Mutations in a nanobody directed at a bacterial nuclease domain

Target, a bacterial Phage-Barnase-EndoU-ColicinE5/D-RelE like nuclease 3 domain-containing protein: MFKVKDPRGITVSLSRVCWNNHIIPEHPIMKHFHKEIKQTLEDPDCIFQSKISKTSHLYFRGHTHFKYGHFYLLVVVEIKVHHGYVKTSFPVYNLSKGGELLWKKD

Starting binder, a nanobody (VHH): QVQLVESGGGLVQPGRSLRLSCAASGYSGNILAMAWYRQAPGKQRELVASIIIDGFANYADSVKGRFTISRDNGKNTVYLQMNSLKPEDTAVYYCNVPEADYWGQGTQVTVSS

Modelled complex:
């Protein structure tokens, strides 16, 4: 569906297969937040390494929505060398504790 | 190091119920999301139900009203209560943690007279 660069220069892609077969079925609310996935990858508030998988990076960005209030959008990215592939995305109300902090916006 | 163990599958008659369990171990912290998928012979793997850490759940249209996903906050265990089982529910059921692309070994559910 798209490719973007994150703030570290990593190219991250979201495939139509991931969108149609994983994100939307698992998290239908995300049909309204396609743009916010792109924003979160390009301009995250922070990126953590997953405690569960060392090759998974957790991108978080805060958003404000008139119906849902304040939330963070989580985008889970599998990193292969210098390319990332989106695995899933969904909103959360609290920053989840990842492992090592990899990047933070200043 | 994360391990997922599915259990609770079996052979049942149409109209009966089964409860599947997926226990996750081998890590620290809370899993952000878990999902049940199924794959019947000759078909693609499809989502059955999902649940996130906030407790929000979602279901495939084919199982809405019959299946319920739930989560034990204290044990990192996810359950799938399958009521009113039909022959078309026959499949191998897999538990998945998307954050780490971990899949369980699967548990067979067979609904047959």
């Amino acid at each position: 569906m798209f490719k973007v660069k994150d703030p570290r220069g990593i190219t991250v892609s979201l495939s139509r297969v991931c969108w149609n077969n994983h994100i939307i079925p698992e998290h239908p609310i995300m049909k309204h937040f396609h743009k916010e996935i792109k924003q979160t990858l390009e301009d995250p508030d922070c990126i953590f390494q997953s405690k569960i998988s060392k090759t998974s990076h957790l991108y978080f960005r805060g958003h404000t929505h008139f119906k849902y209030g304040h939330f963070y959008l989580l985008v889970v990215v599998e990193i292969k060398v210098h390319h990332g592939y989106v695995k899933t995305s969904f909103p959360v109300y609290n920053l989840s504790k990842g492992g090592e902090l990899l990047w933070k916006k200043d | 190091q994360v391990q997922l163990v599915e259990s609770g599958g079996g052979l049942v008659q149409p109209g009966r119920s089964l409860r599947l369990s997926c226990a996750a171990s081998g890590y620290s912290g809370n899993i952000l999301a878990m999902a049940w998928y199924r794959q019947a012979p000759g078909k693609q793997r499809e989502l059955v139900a999902s649940i996130i850490i906030d407790g929000f759940a979602n279901y495939a249209d084919s199982v809405k009203g019959r299946f319920t996903i739930s989560r034990d906050n204290g044990k990192n265990t996810v359950y799938l209560q399958m009521n009113s089982l039909k022959p078309e529910d026959t499949a191998v059921y897999y538990c998945n943690v998307p954050e780490a692309d971990y899949w369980g070994q699967g548990t067979q559910v067979t609904v047959s007279s």

The site combines a helical stretch of the target around H22 and E26, strand residues including L58, L74, K87, T88 and F90, and a loop carrying I52. The binder's framework and CDR2 cover the helical stretch, CDR1 meets L74 and F90, and CDR3 runs from the strands to the loop. Numbering is sequential along each chain and follows no antibody scheme.

All structures and outcomes here are computed, and none is measured. Each step mutates the template, meaning the best design up to that point, and is compared with it.

Step 1. Against the template, L32Y+D101L likely loses on binding by a wide margin. In the starting design, L32 of CDR1 rests against target L74, and D101 of CDR3 forms a salt bridge with target K87. The variant cannot be placed on the target with confidence. A bulky, polar tyrosine may fit the hydrophobic surface poorly, and leucine cannot pair with a lysine's charge, but the two effects are not separated. Neither mutation is kept.

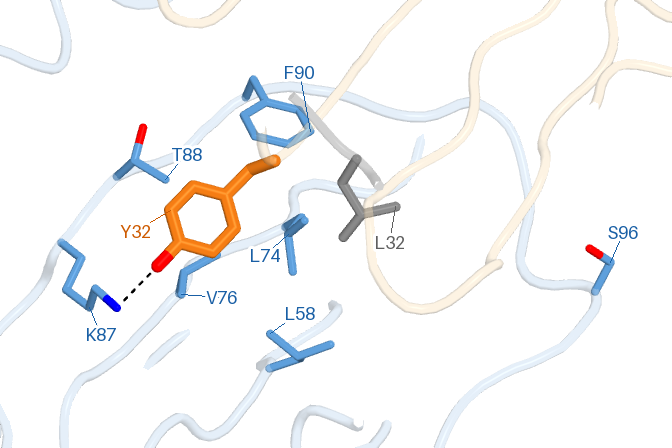
L32Y near target L58, L74 and F90, with the old side chain in gray, the new one in orange and target residues in blue. Dashes in these pictures mark polar contacts in a single prediction; some don't hold up in repeat predictions, and the text doesn't count them.

Step 2. The mutation is P98R, and the predicted verdict is strongly stabilizing for binding. The CDR3 proline contacts only target T88. Arginine retains that contact, extends to target H22 and forms a salt bridge with target E26, while the neighboring binder residue E99 gains contact with target V76. A long, positive side chain appears well suited to reaching the acidic residue on the helix. This variant becomes the template.

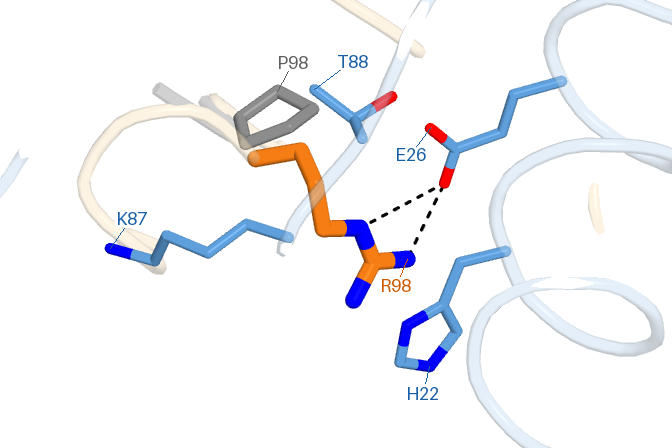
P98R with target H22, E26, K87 and T88.

Step 3. All told, the D101I variant is predicted to bind the target much more weakly. Binder D101 only grazes target K87 in the current template, yet replacing it leaves no reliable model of the complex. So light a contact does not explain the size of the loss. The aspartate may attract the lysine at a distance, or the branched isoleucine may disturb CDR3. The template is unchanged.

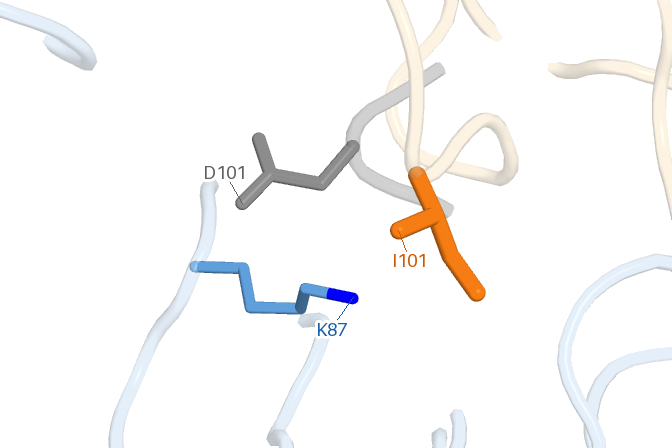
D101I and target K87, with the variant laid onto the earlier design's pose.

Step 4. Predicted binding, given L32I, drops sharply. Binder L32 lies in light contact with target L58, L74, F90 and S96, and with isoleucine the binder has no well-defined placement. The two side chains are equal in size and similarly hydrophobic, which points to shape: branching next to the backbone may suit this surface, or CDR1 itself, poorly. Leucine stays.

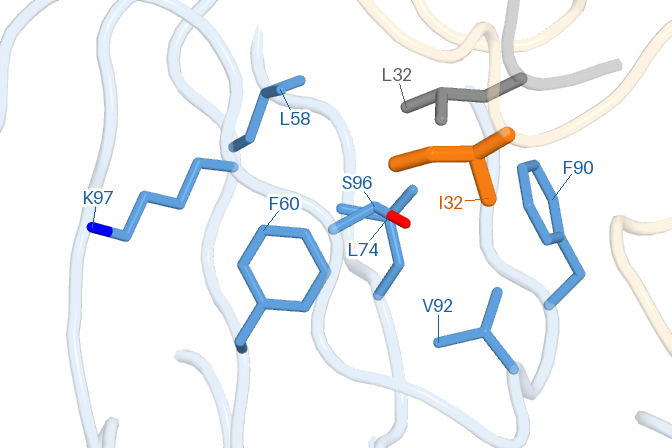
L32I among target residues including L58, L74, F90 and S96.

Step 5. L32F likely loses to the template on binding. The binder adopts a different pose, in which F32 lies against target Y68, P91, V92 and Y93 instead of the leucine's partners around L74 and F90. The ring finds hydrophobic company, but the shift suggests that it is not easily accommodated in the original arrangement. The mutation is dropped.

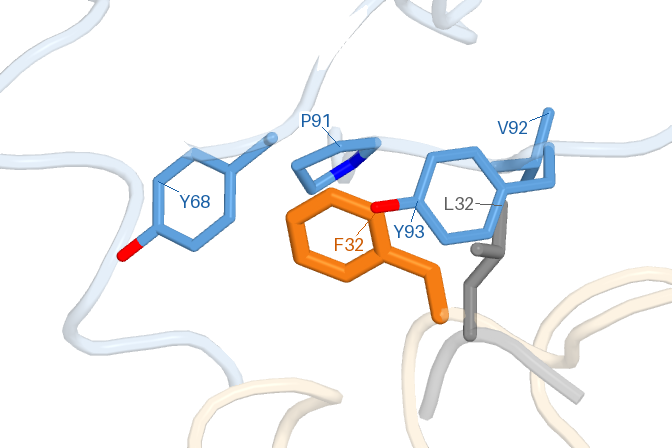
L32F with target Y68, P91, V92 and Y93, the old binder laid onto the new pose.

Step 6. For G29D+A33M, both in CDR1, the computed verdict is strongly destabilizing for binding. G29 has no persistent target contact, whereas D29 forms a salt bridge with target K51. A33 sits against target F90, and M33 reaches E26 and H27 as well. In CDR3, R98 gains contact with target K87 and Y102 a hydrogen bond to the backbone of target I52, while E99 loses target V76.

The added contacts do not account for the loss. Methionine may crowd the region around E26, or the loop may need the flexibility of glycine. Neither mutation is tested alone, and neither is kept.

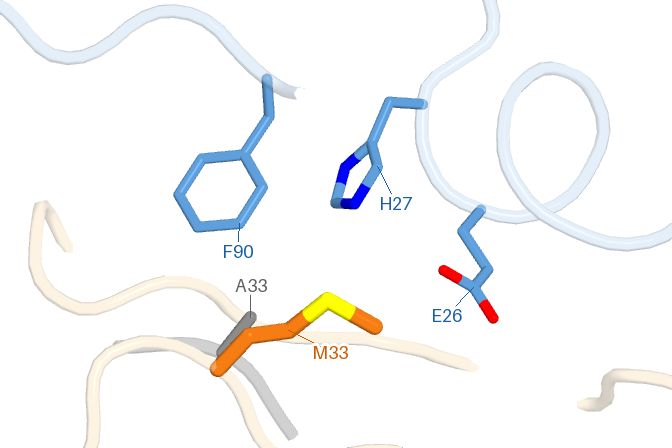
A33M with target E26, H27 and F90.

Step 7. Overall, the E99S variant is expected to bind far more weakly. Binder E99 is a hub of CDR3: it hydrogen bonds to target S50, lies against target I52, L58 and V76, and makes backbone hydrogen bonds with target S56 and K87. The serine variant yields no trustworthy pose. Serine is probably too short to supply both the nonpolar stem and the distant hydrogen-bonding tip of glutamate. E99 is retained.

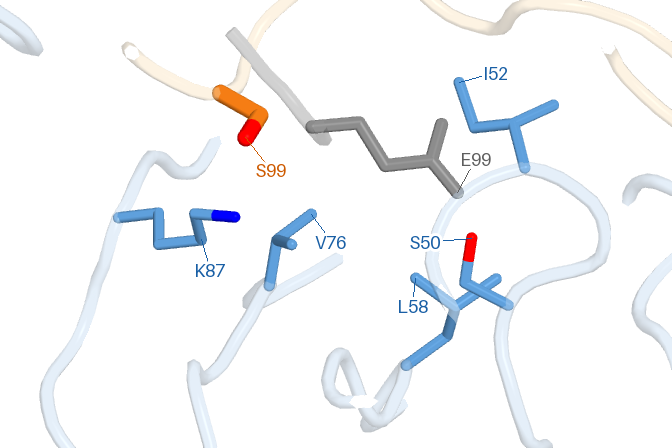
E99S with target S50, I52, L58, V76 and K87, the variant laid onto the earlier design's pose.

Step 8. With V97I+Y102I, modelled binding falls steeply. These positions flank the binder's CDR3. Residue 97 only brushes target I52 as either valine or isoleucine. Y102 has no stable contact in this template, while I102 settles against target I52, and binder E99 again loses target V76. The extra hydrophobic contact may come at the cost of displacing CDR3, although which mutation is responsible is unresolved. Both are discarded.

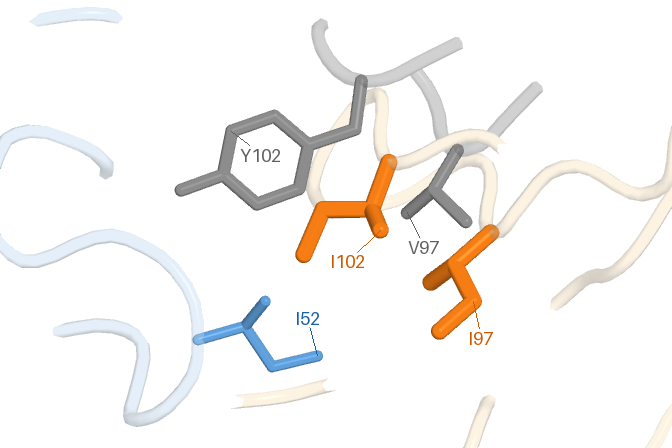
Y102I and V97I beside target I52.

Step 9. Relative to the template, G29R+I53F likely loses heavily on binding. Binder G29 makes no lasting contact, and I53 in CDR2 lightly touches target V92 and S96. The variant's position on the target is uncertain. Arginine could be repelled by target K51, which D29 reached in step 6, or phenylalanine could be too large for its place. Both variants that replace G29 fare poorly, but each carries a second mutation. The template stands.

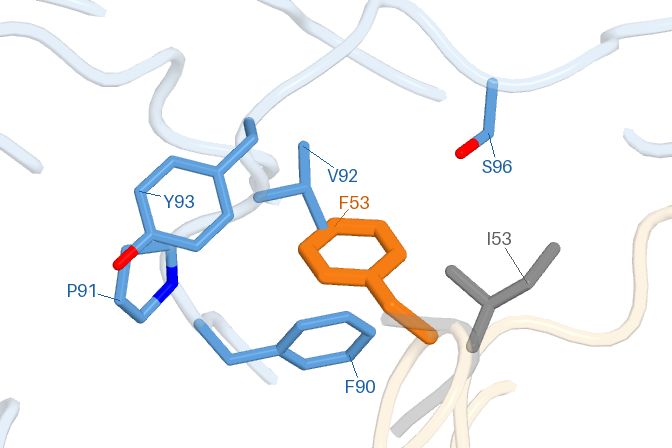
I53F near target F90, V92, Y93 and S96, with the variant laid onto the earlier design's pose.

Step 10. The change is N30D+I52T, and the prediction is stabilizing for binding. Binder residue 30, in CDR1, has no consistent target contact before or after. Binder residue 52, in CDR2, meets target F90 as both isoleucine and threonine. Nearby, binder F56 gains contact with target Y93, and binder D54 loses contact with target V92. The smaller threonine may let CDR2 settle differently, and the aspartate may act through long-range charge, but neither can be credited individually. Both mutations enter the template.

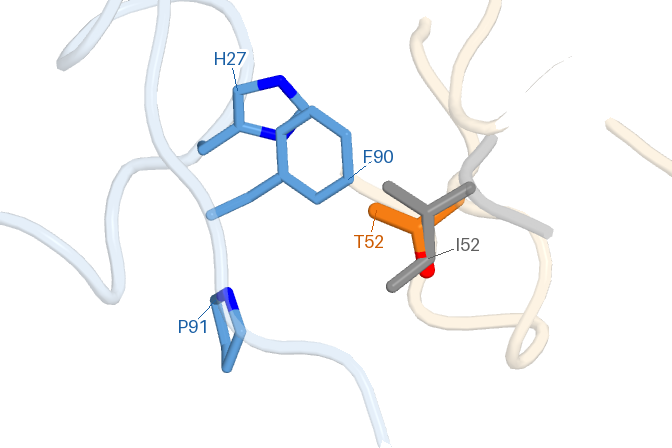
Binder I52T with target H27, F90 and P91.

Step 11. On balance, the D101Y variant is predicted to bind more weakly. In this template, binder D101 forms a salt bridge with target K87. Tyrosine lies against both K87 and target E78 but has no charge to offer the lysine. Together with the isoleucine result, this suggests that a negative charge is worth more here than added nonpolar surface. Aspartate is kept.

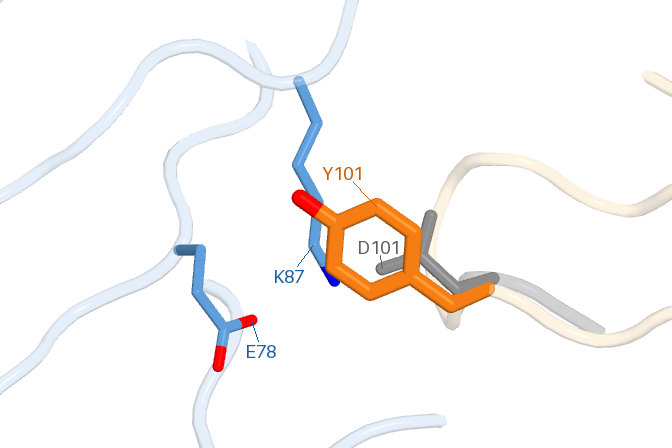
D101Y with target E78 and K87.

Step 12. Expected binding, given R98L, drops substantially. Binder R98 hydrogen bonds to target H22, contacts T88 and forms the salt bridge with E26. Leucine keeps only an uncharged contact with E26. Binder Y37 also stops resting against E26, and E99 loses its backbone hydrogen bond with target K87, while binder V97 gains contact with target I52. The arginine's polar tip thus appears to support the surrounding interface as well. R98 remains.

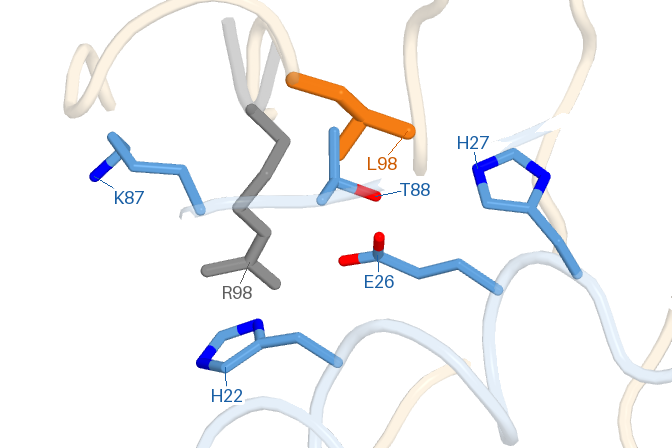
R98L with target H22, E26, H27, K87 and T88.

Step 13. Compared with the template, D54F likely loses on binding, and by a large amount. D54 in CDR2 lies against target Y93 and hydrogen bonds to its backbone. With phenylalanine, no dependable complex emerges. An aromatic ring might seem a good partner for a tyrosine, but it cannot replace that hydrogen bond and may be too bulky for the CDR2 turn. The mutation is not adopted.

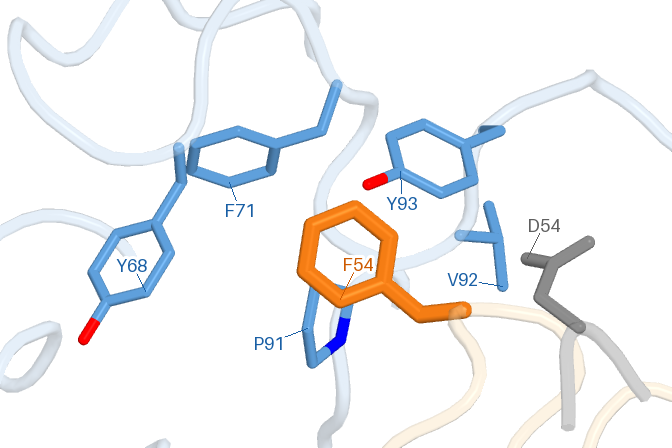
D54F near target Y68, P91, V92 and Y93.

Step 14. For Y102S, the modelled verdict is stabilizing for binding. Binder Y102 makes only marginal contact with target I52, and serine makes no steady contact at all. Binder E99 loses its close fit against target S50 and L58 and its backbone hydrogen bond with S56, while binder D101 moves near the like-charged target E78. These contacts do not explain the gain. A small, polar residue may simply give CDR3 more freedom than tyrosine or isoleucine does. This variant becomes the template.

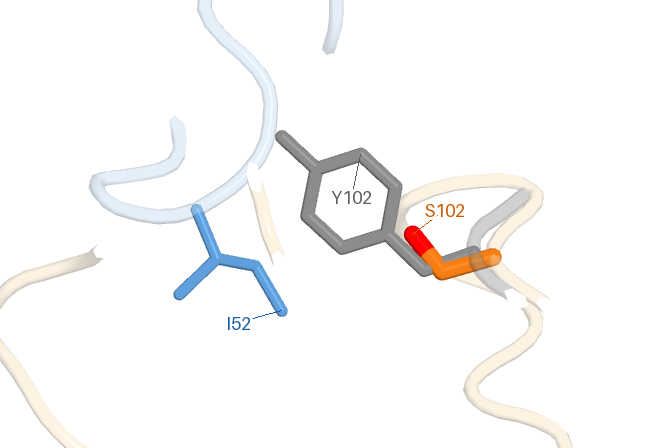
Y102S beside target I52.

Step 15. Taken as a whole, the Y27F+L32M variant is predicted to bind about as well as the template. In CDR1, F27 preserves the tyrosine's contact with target I52, and M32 preserves the leucine's contacts with target L74, F90 and S96. Binder I31 also comes against target I52. The hydroxyl at position 27 seems dispensable, and flexible methionine appears to fit where isoleucine and phenylalanine do not, although the two mutations could offset each other. The template is retained.

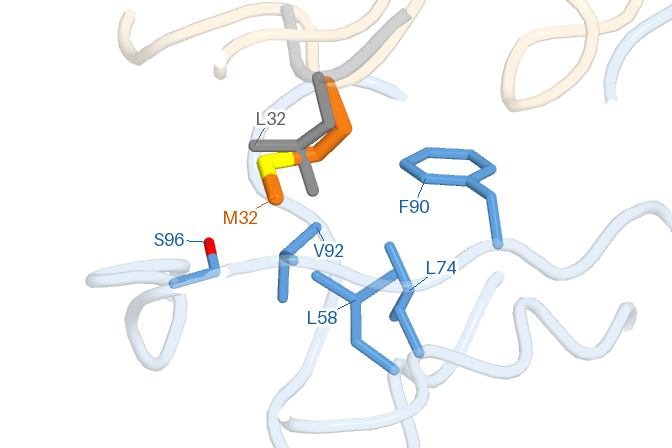
L32M with target L58, L74, F90, V92 and S96.

Step 16. Computed binding, given R98Y, declines sharply. Tyrosine contacts target E26, H27 and T88 and makes a backbone hydrogen bond with K87, but the arginine's salt bridge to E26 and hydrogen bond to H22 are gone. Binder E99 loses its hydrogen bond to target S50 and its contact with V76. Smaller gains do not compensate: E99 recovers its backbone bond with target S56, I31 meets target I52, and D101 moves away from target E78. As with proline and leucine, the missing positive charge is the likely deficit. Arginine is kept.

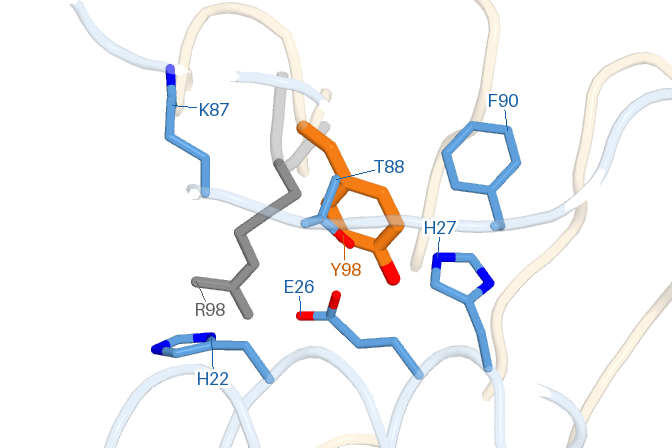
R98Y with target H22, E26, H27, K87, T88 and F90.

The best design overall is the step 14 template, which carries N30D+I52T+P98R+Y102S. Its interface is modelled with confidence, and it is predicted to bind much more strongly than the starting design.

Final binder: QVQLVESGGGLVQPGRSLRLSCAASGYSGDILAMAWYRQAPGKQRELVASITIDGFANYADSVKGRFTISRDNGKNTVYLQMNSLKPEDTAVYYCNVREADSWGQGTQVTVSS

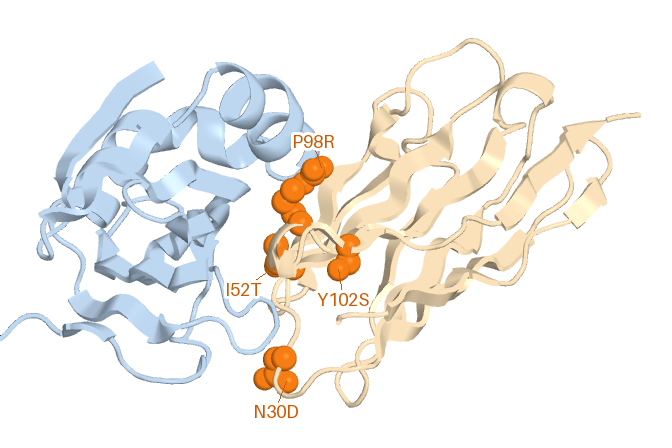
The final complex, with the target in pale blue, the binder in pale orange and side chains that differ from the start as orange spheres.

The predictions favor a binder that engages this target through a few well-placed charged side chains. Position 98 calls for arginine, which reaches target E26 and H22 alongside the hydrogen bonds that binder Y37 and S50 make to E26. Position 99 calls for the length of glutamate, spanning target S50, I52 and V76. Aspartate is preferred at 101, opposite target K87, and at 54, against the backbone of target Y93.

On the hydrophobic surface around target L74 and F90, the models favor leucine at binder position 32, with methionine apparently tolerated. Alanine at 33 and threonine at 52 meet F90, although the evidence for each comes from paired mutations. An aromatic residue at 27 covers target I52, and serine is preferred to tyrosine at 102.

The predictions argue against hydrophobic or aromatic replacements at 54, 98 and 101, shortening E99, and placing isoleucine or a ring at 32. Replacing G29 warrants caution. Extra contacts alone are a poor guide, since several variants add them and still lose predicted affinity.